The starting design is a 112-residue nanobody, modelled against a helical stretch of the relaxosome protein TraY from Rahnella. Every structure and outcome here is computed: a prediction of the interface decides how each variant fares, and nothing is measured.

Target: MKKKEVRLIVELPMFYDKFLSESSERSFRTKAKEASIRLQDHLNNSLNSIVPDIKKPGVMITLTVGIPMDFNKKLSICAIINAREKSKEASLRIQDHLSRFSGIASIGRRIN

Starting design: EVQLVESGGGLVQAGGSLRLSCVASGITLEDNVVAWYRQPPGNERDWVATILDDIKFYADSVKGRFTVSRDNAKNTLYLQMNSLEPEDTATYYCWDDDGSIWGQGTLVTVSS

Computed backbone of the complex, before any changes:
Amino acid sequence: MKKKEVRLIVELPMFYDKFLSESSERSFRTKAKEASIRLQDHLNNSLNSIVPDIKKPGVMITLTVGIPMDFNKKLSICAIINAREKSKEASLRIQDHLSRFSGIASIGRRIN
Amino acid sequence: EVQLVESGGGLVQAGGSLRLSCVASGITLEDNVVAWYRQPPGNERDWVATILDDIKFYADSVKGRFTVSRDNAKNTLYLQMNSLEPEDTATYYCWDDDGSIWGQGTLVTVSS
Repeated sequence: MKKKEVRLIVELPMFYDKFLSESSERSFRTKAKEASIRLQDHLNNSLNSIVPDIKKPGVMITLTVGIPMDFNKKLSICAIINAREKSKEASLRIQDHLSRFSGIASIGRRIN
Repeated sequence: EVQLVESGGGLVQAGGSLRLSCVASGITLEDNVVAWYRQPPGNERDWVATILDDIKFYADSVKGRFTVSRDNAKNTLYLQMNSLEPEDTATYYCWDDDGSIWGQGTLVTVSS
């Protein structure tokens, strides 16, 4: 059976790139896969939460993040409720996750 | 070709009810995130309600008065609007997330 994933182009402030790179190296994942797992974990725990748009100055980096279809539907609902584009909603959730947790072993198993 | 067509709008007295329909062709609404938006005259388009499967979400301004539903056999999204107020006057649009498409809209006018 073919697993369906949706790919998103996500922009992150460079400020978060250091945290993402360090986390991905510790977990032996690519940065894109690390961002994907953190996004999925965030959506599982904070579907209806308002994620604040805290803008960071500086250069933006771009990632292509793949998530399963069921998480993409969750992301769509969040984006609609928060009146944002899906890519922006995903970006803010990844940023929030990186600011809260140094790593993640698997969905539901965050590392402080 | 993918198309969404709204209908059921019209003029109604305050306190009245209307039922809007959105018929989809070229795309299946079942299993998709689908939503109703509205655009009051001279204002931006605002989110009204969203449905995924049997899970329903509503903007605070319509909660308790509006009900979103879907008939998968007819590939049709509905919005039941009760206890209508003049502030509900708007062009109502349906949105399908998977196709990233809008309908042409149906005008609802609520007179005092």

Residues are numbered sequentially along each chain, not by an antibody scheme. In CDR1, the binder's Asp31 makes a backbone hydrogen bond to target Lys73, and Val33 lies against target Lys73, Ser76 and Ile77. In CDR2, Leu52 meets target Lys73 and Ile77, while Phe57 covers target Ile77 and Ile81. Framework Trp47 rests on target Ile80 and Ile81. In CDR3, Asp97 hydrogen-bonds to target Ser76 and forms a salt bridge with target Lys86. This design is the first running best, and all mutations are in the binder.

What happens with Asp31Glu and Leu52Glu?

Result. The variant scores below the running best and has no reliable pose. Glutamate at 52 puts a charge where leucine touched target Ile77, which may be costly, though the longer acid at 31 could also contribute.

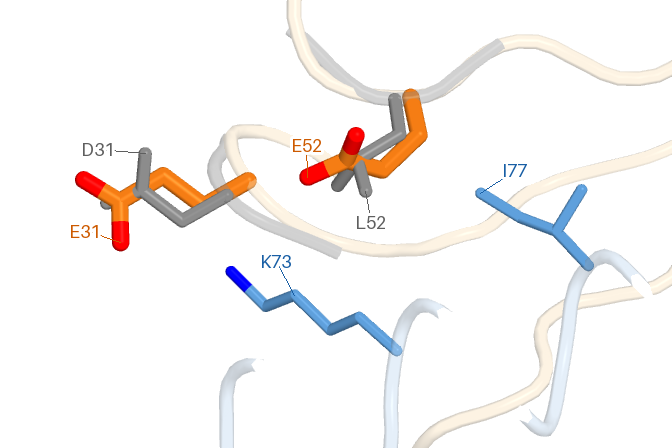
Leu52Glu and Asp31Glu near target Lys73 and Ile77, with old side chains gray, new ones orange and target residues blue. Dashes in these pictures mark polar contacts in a single prediction; some don't hold up in repeat predictions, and the text doesn't count them.

How do Asp31Ser and Leu52Phe fare?

Result. They score about level, so the running best stands. Ser31 keeps the hydrogen bond to target Lys73, as expected of a backbone contact, and Phe52 touches the same residues as leucine. Binder Asp98 gains a salt bridge to target Lys73, without net benefit.

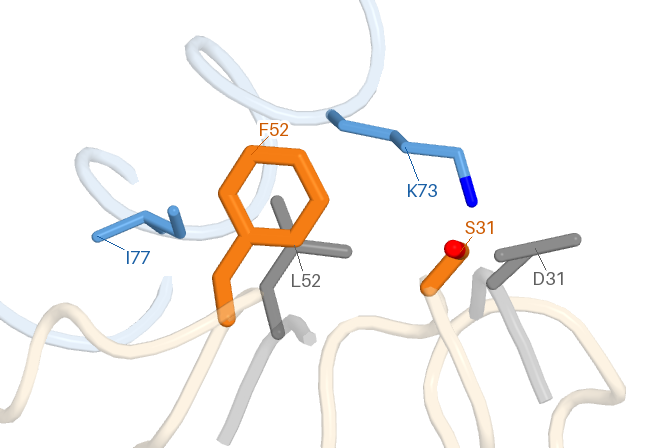
Leu52Phe and Asp31Ser beside target Lys73 and Ile77.

What follows from Val33Tyr with Phe57Val?

Result. The score falls far below the running best, and the binder cannot be placed with confidence. Tyrosine may crowd the target helix where valine fitted, while valine at 57 offers less surface to target Ile77 and Ile81. Either could be responsible.

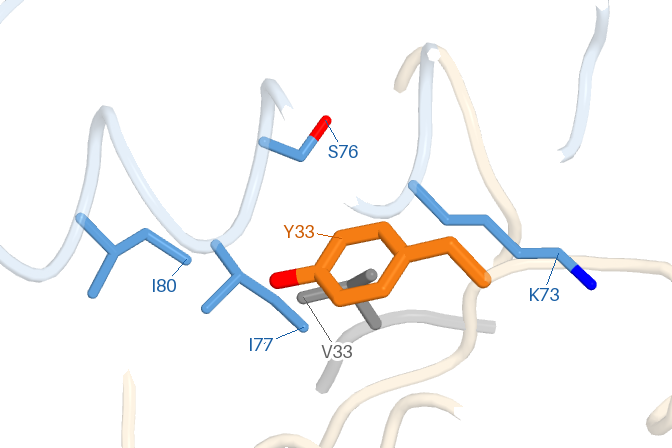
Val33Tyr with target Lys73, Ser76, Ile77 and Ile80.

What about Leu52Asn and Trp95Leu?

Result. This pair scores far below the running best, with no dependable pose. Asparagine is a short, polar substitute for a leucine lying against target Ile77. Trp95, in CDR3, only grazes target Ile80, but its large ring might support the binder's own structure.

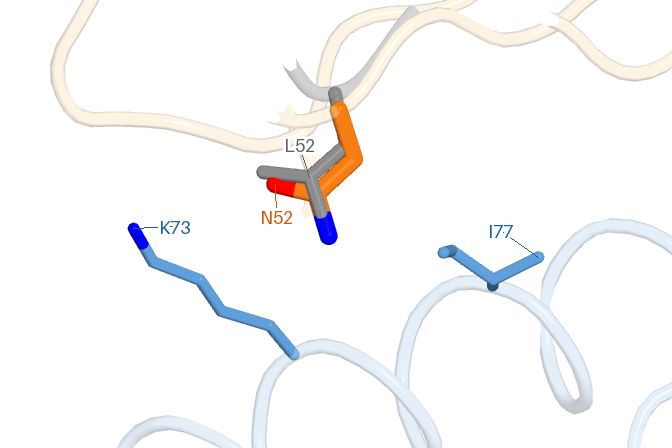
Leu52Asn near target Lys73 and Ile77.

Where do Leu52Gln and Phe57Tyr leave the design?

Result. It scores much the same, and neither mutation is kept. Gln52 still meets target Lys73 and Ile77, so this position can accept a neutral polar side chain. Tyr57 retains an aromatic ring over target Ile77 and Ile81.

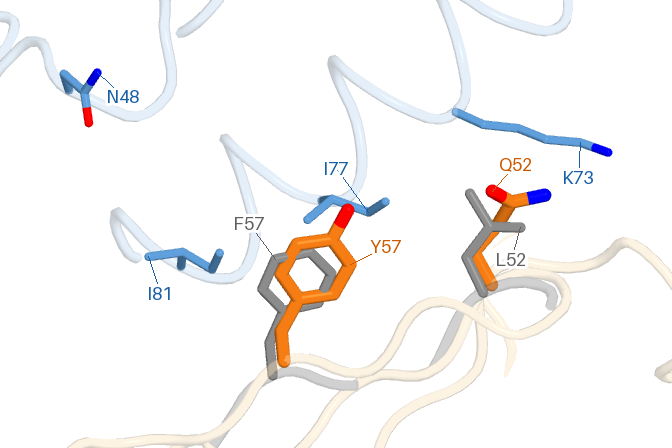
Phe57Tyr and Leu52Gln with target Asn48, Lys73, Ile77 and Ile81.

What do Phe57Ile and Asp97Ser do?

Result. They score far below the running best and leave the pose uncertain. Isoleucine replaces the flat ring over target Ile77 and Ile81 with a branched shape, and serine cannot form the salt bridge to target Lys86. The two effects cannot be separated.

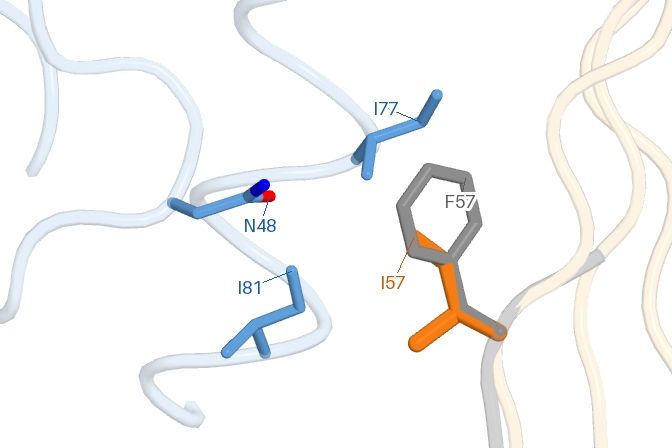
Phe57Ile near target Asn48, Ile77 and Ile81.

How does Val33Tyr fare alongside Leu52Tyr?

Result. The variant lands far below the running best, without a trustworthy pose. Both original side chains touch target Lys73 and Ile77, so two large rings may compete for space. Since phenylalanine is tolerated at 52, suspicion falls more on position 33.

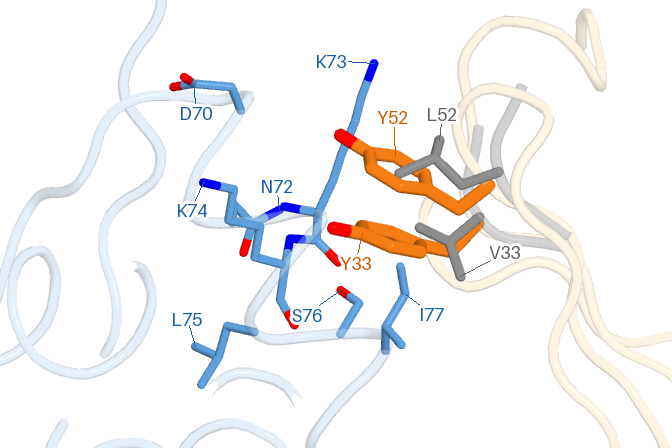
Val33Tyr and Leu52Tyr laid onto the earlier design's pose, by target Asp70 and Asn72 through Ile77.

What is the effect of Phe57Leu with Asp97Glu?

Result. The pair scores far below the running best, and no convincing pose emerges. Leucine removes the ring at 57. Glutamate keeps the charge at 97, but its extra methylene may misalign the contacts with target Ser76 and Lys86.

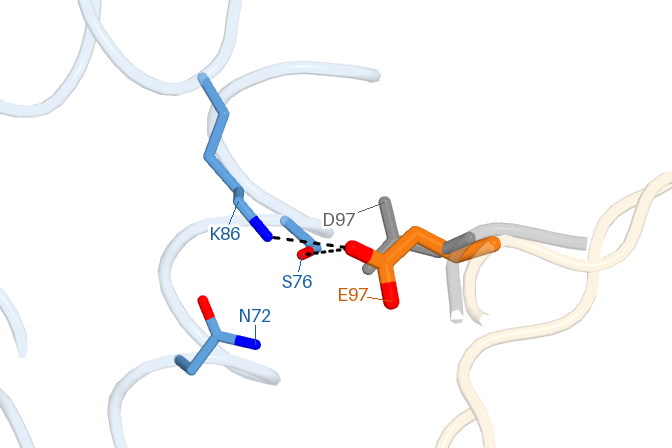
Asp97Glu with target Asn72, Ser76 and Lys86.

What does Asp97Asn do alone?

Result. It scores below the running best, and the pose becomes unreliable. Asparagine has nearly the shape of aspartate and can still hydrogen-bond, but it is uncharged. The salt bridge to target Lys86 therefore probably matters in this design.

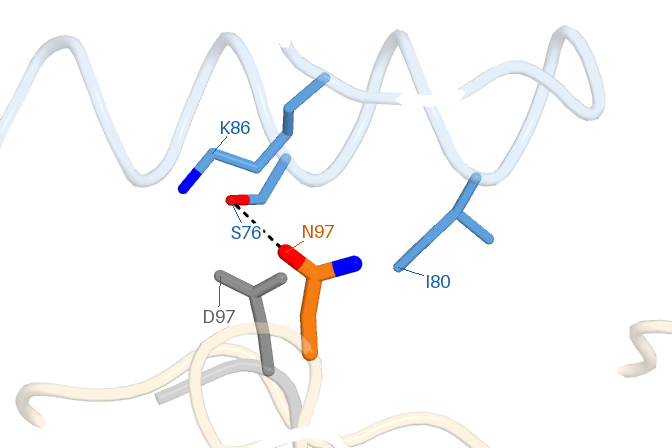
Asp97Asn near target Ser76, Ile80 and Lys86.

How do Val33Thr and Asp97Ser compare?

Result. They come in below the running best, with no secure placement. Threonine keeps valine's shape but brings a hydroxyl toward target Ile77, while serine removes the charge facing target Lys86. That lost charge might be explanation enough.

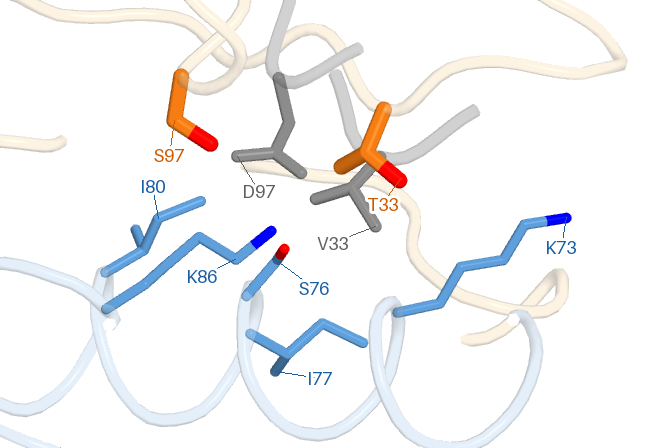
Asp97Ser and Val33Thr laid onto the earlier design's pose, with target Lys73, Ser76, Ile77, Ile80 and Lys86.

What comes of Leu52Trp and Ile55Leu?

Result. The variant scores above the running best and replaces it. Trp52 keeps target Lys73 and Ile77 and reaches Asp70 and Lys74 as well, plausibly because its broad ring can lie along the nonpolar stems of the lysines. Leu55 brushes Leu47 in a target loop, where isoleucine had no steady contact.

Elsewhere, binder Phe57 gains target Leu47, and Asp98 forms a salt bridge with target Lys73. Binder Asp97 gains target Ile80 but loses its bridge to Lys86, and Val33 loses target Ser76. Tryptophan looks the likelier contributor, although neither mutation is tested alone.

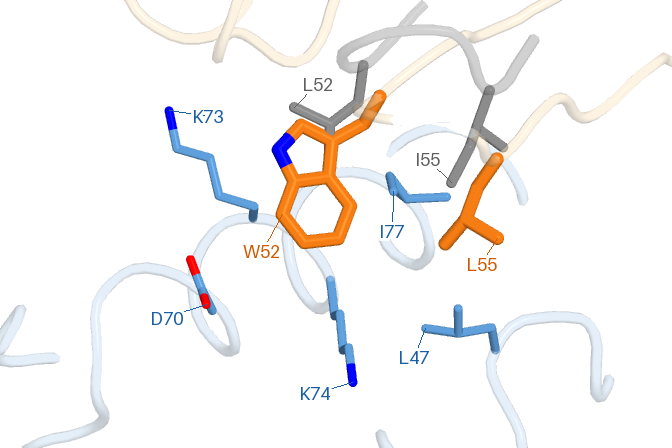
Leu52Trp and Ile55Leu with target Leu47, Asp70, Lys73, Lys74 and Ile77.

On this background, what does Phe57Leu do?

Result. It scores below the running best. Phenylalanine spans target Leu47, Asn48, Ile77 and Ile81, whereas leucine reaches only Ile81. Binder Trp52 also loses target Asp70. This single mutation suggests that hydrophobicity is insufficient here, and that the ring's breadth links the target's loop and helix.

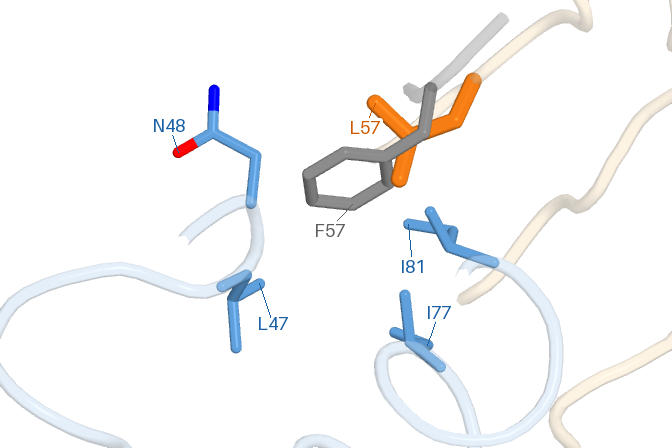
Phe57Leu with target Leu47, Asn48, Ile77 and Ile81.

What happens with Asp31Lys and Asp98Leu?

Result. The score drops below the running best. Lys31 preserves the backbone hydrogen bond to target Lys73, but Leu98 loses both the packing and the salt bridge with that lysine. Binder Trp52 also leaves target Asp70, and Asp97 leaves target Ile80. Removing two acids and adding a positive charge near a lysine is a plausible cause, though each mutation's share is unknown.

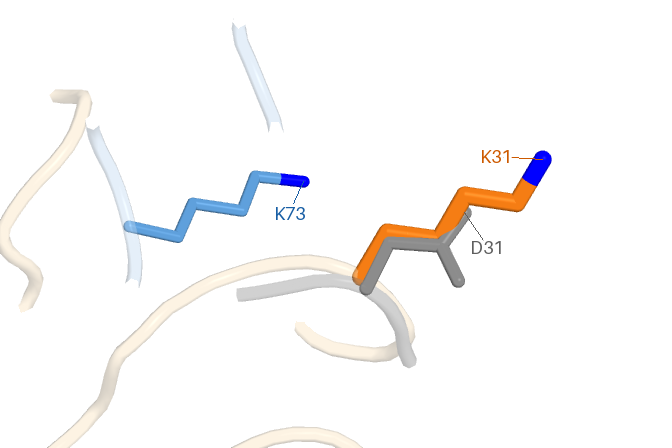
Asp31Lys beside target Lys73.

How about Val33Leu with Phe57Met?

Result. The variant scores far below the running best and lacks a credible pose. Leucine may be too long for valine's place against target Lys73 and Ile77. Flexible methionine gives up the flat ring at 57, another likely cost.

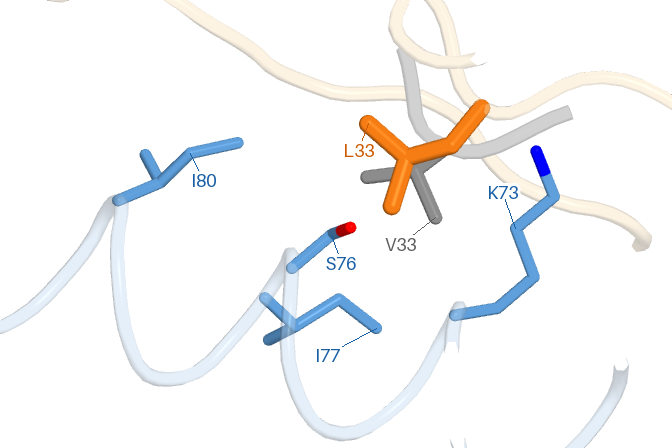
Val33Leu near target Lys73, Ser76, Ile77 and Ile80.

What does Asp97Asn do in the design carrying Trp52 and Leu55?

Result. It scores about even with the running best and is not adopted. Asn97 keeps the hydrogen bond to target Ser76 and the contact with target Ile80. The bridge to target Lys86 is already absent, which probably explains why the charge is now dispensable. The same mutation can have different costs in different backgrounds.

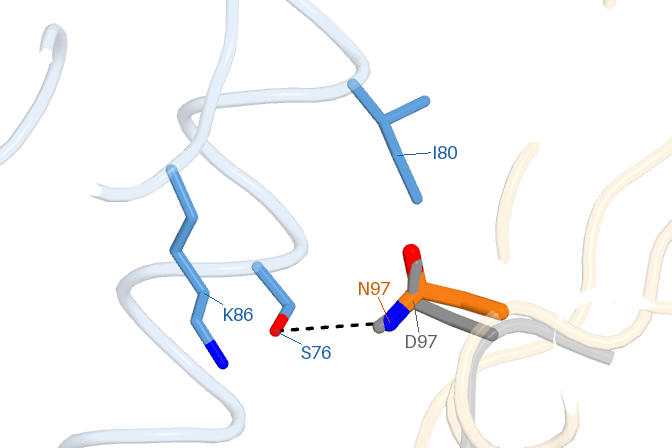
Asp97Asn with target Ser76, Ile80 and Lys86.

What do Val34Leu and Ser100Lys bring?

Result. They score above the running best, and both are carried forward. Position 34, in CDR1, has no steady target contact before or after, and Lys100, in CDR3, merely skims target Lys86. Binder Val33 regains target Ser76. These contacts do little to explain the gain, which might reflect a shift in the binder's loops.

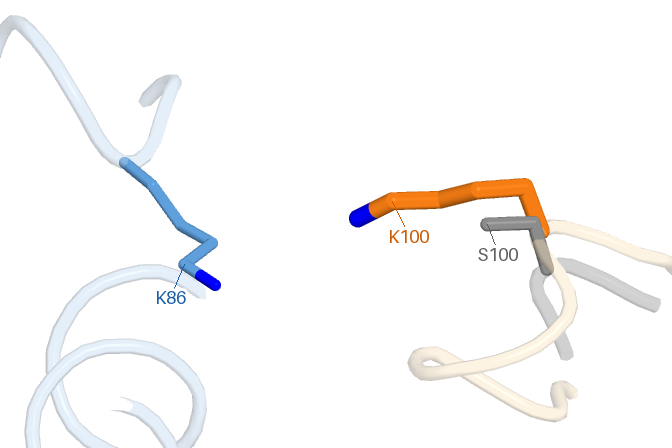
Ser100Lys near target Lys86.

What is the outcome of Thr50Pro?

Result. Scoring above the running best, this variant takes its place. Threonine at this CDR2 position touches only target Ile77, while proline meets Ile77, Ile80 and Ile81. Its compact, nonpolar ring seems well suited to that cluster of isoleucines. Binder Trp47 also gains a hydrogen bond to the backbone of target Ile81, and Leu55 settles against target Leu47.

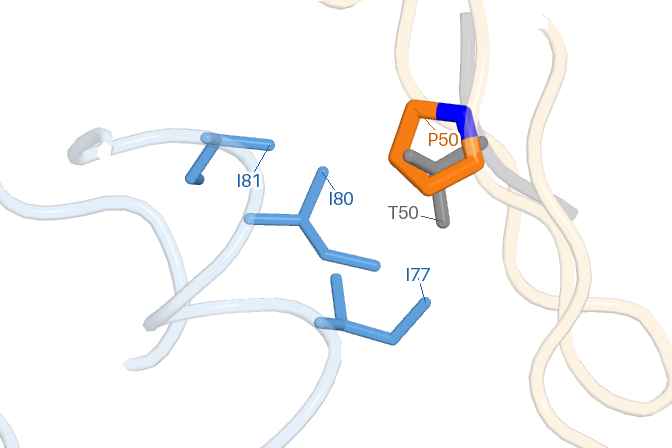
Thr50Pro with target Ile77, Ile80 and Ile81.

How do Thr28Ser and Asp54Glu fare?

Result. The score is essentially unchanged, and the running best stays. Both are conservative substitutions, in CDR1 and CDR2 respectively, and neither position touches the target steadily before or after.

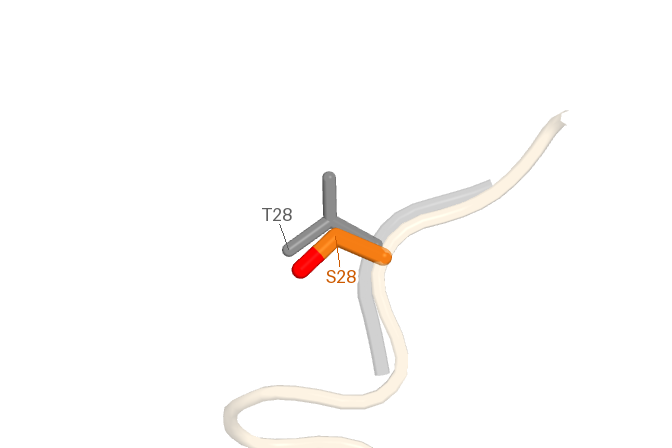
Thr28Ser, with no target residue close enough to be drawn.

What follows from Pro50Gln and Asp97His?

Result. They score far below the running best, with no reliable pose. Glutamine puts a longer, polar side chain where proline meets three target isoleucines, and histidine brings a bulkier ring toward target Ser76 and Ile80. Either could disrupt the fit.

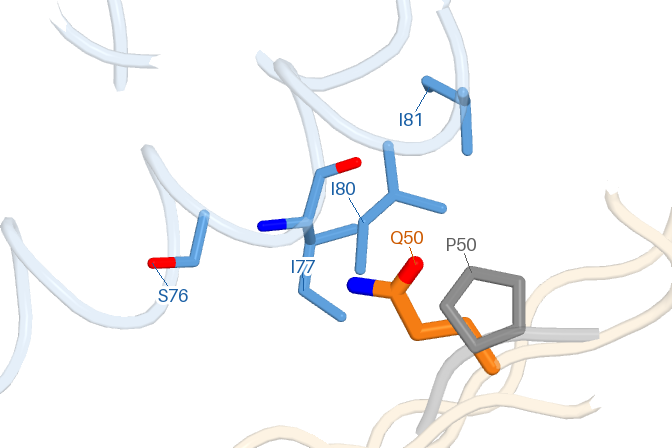
Pro50Gln laid onto the earlier design's pose, with target Ser76, Ile77, Ile80 and Ile81.

The overall best carries Val34Leu, Thr50Pro, Leu52Trp, Ile55Leu and Ser100Lys. It scores far above the starting design, and its interface is predicted with confidence.

Final design: EVQLVESGGGLVQAGGSLRLSCVASGITLEDNVLAWYRQPPGNERDWVAPIWDDLKFYADSVKGRFTVSRDNAKNTLYLQMNSLEPEDTATYYCWDDDGKIWGQGTLVTVSS

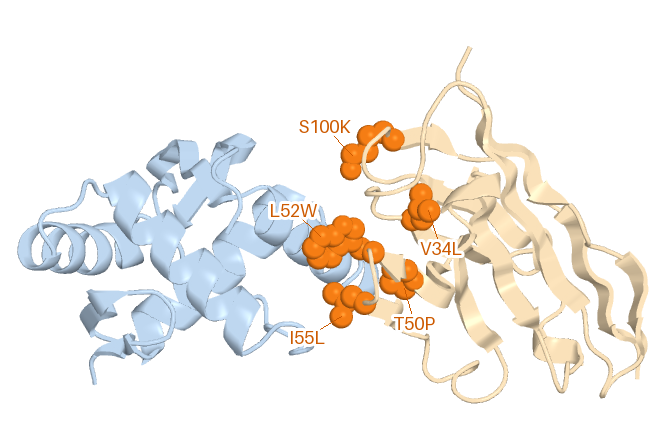
The final complex, with the target pale blue, the binder pale orange and the side chains that differ from the start as orange spheres.

For this target, the predictions favor nonpolar cover for its Ile77, Ile80 and Ile81, supplied by binder Trp47, a compact proline at 50 and an aromatic ring at 57. They favor a broad tryptophan at 52, reaching target Asp70, Lys73, Lys74 and Ile77, with leucine at 55 against target Leu47. Small, nonpolar valine remains the choice at 33, although its replacements are only tested alongside other mutations.

Among the polar contacts, the predictions favor aspartate at 98 facing target Lys73, and a short hydrogen-bonding side chain at 97 facing target Ser76, charged when it also pairs with target Lys86. Position 31 bonds through its backbone and seems less demanding. The clearest thing to avoid is losing the ring at 57. Paired mutations also caution against bulk at 33 or 97, a long polar side chain at 50, an acid at 52, and trading the acids near target Lys73 for positive or nonpolar residues.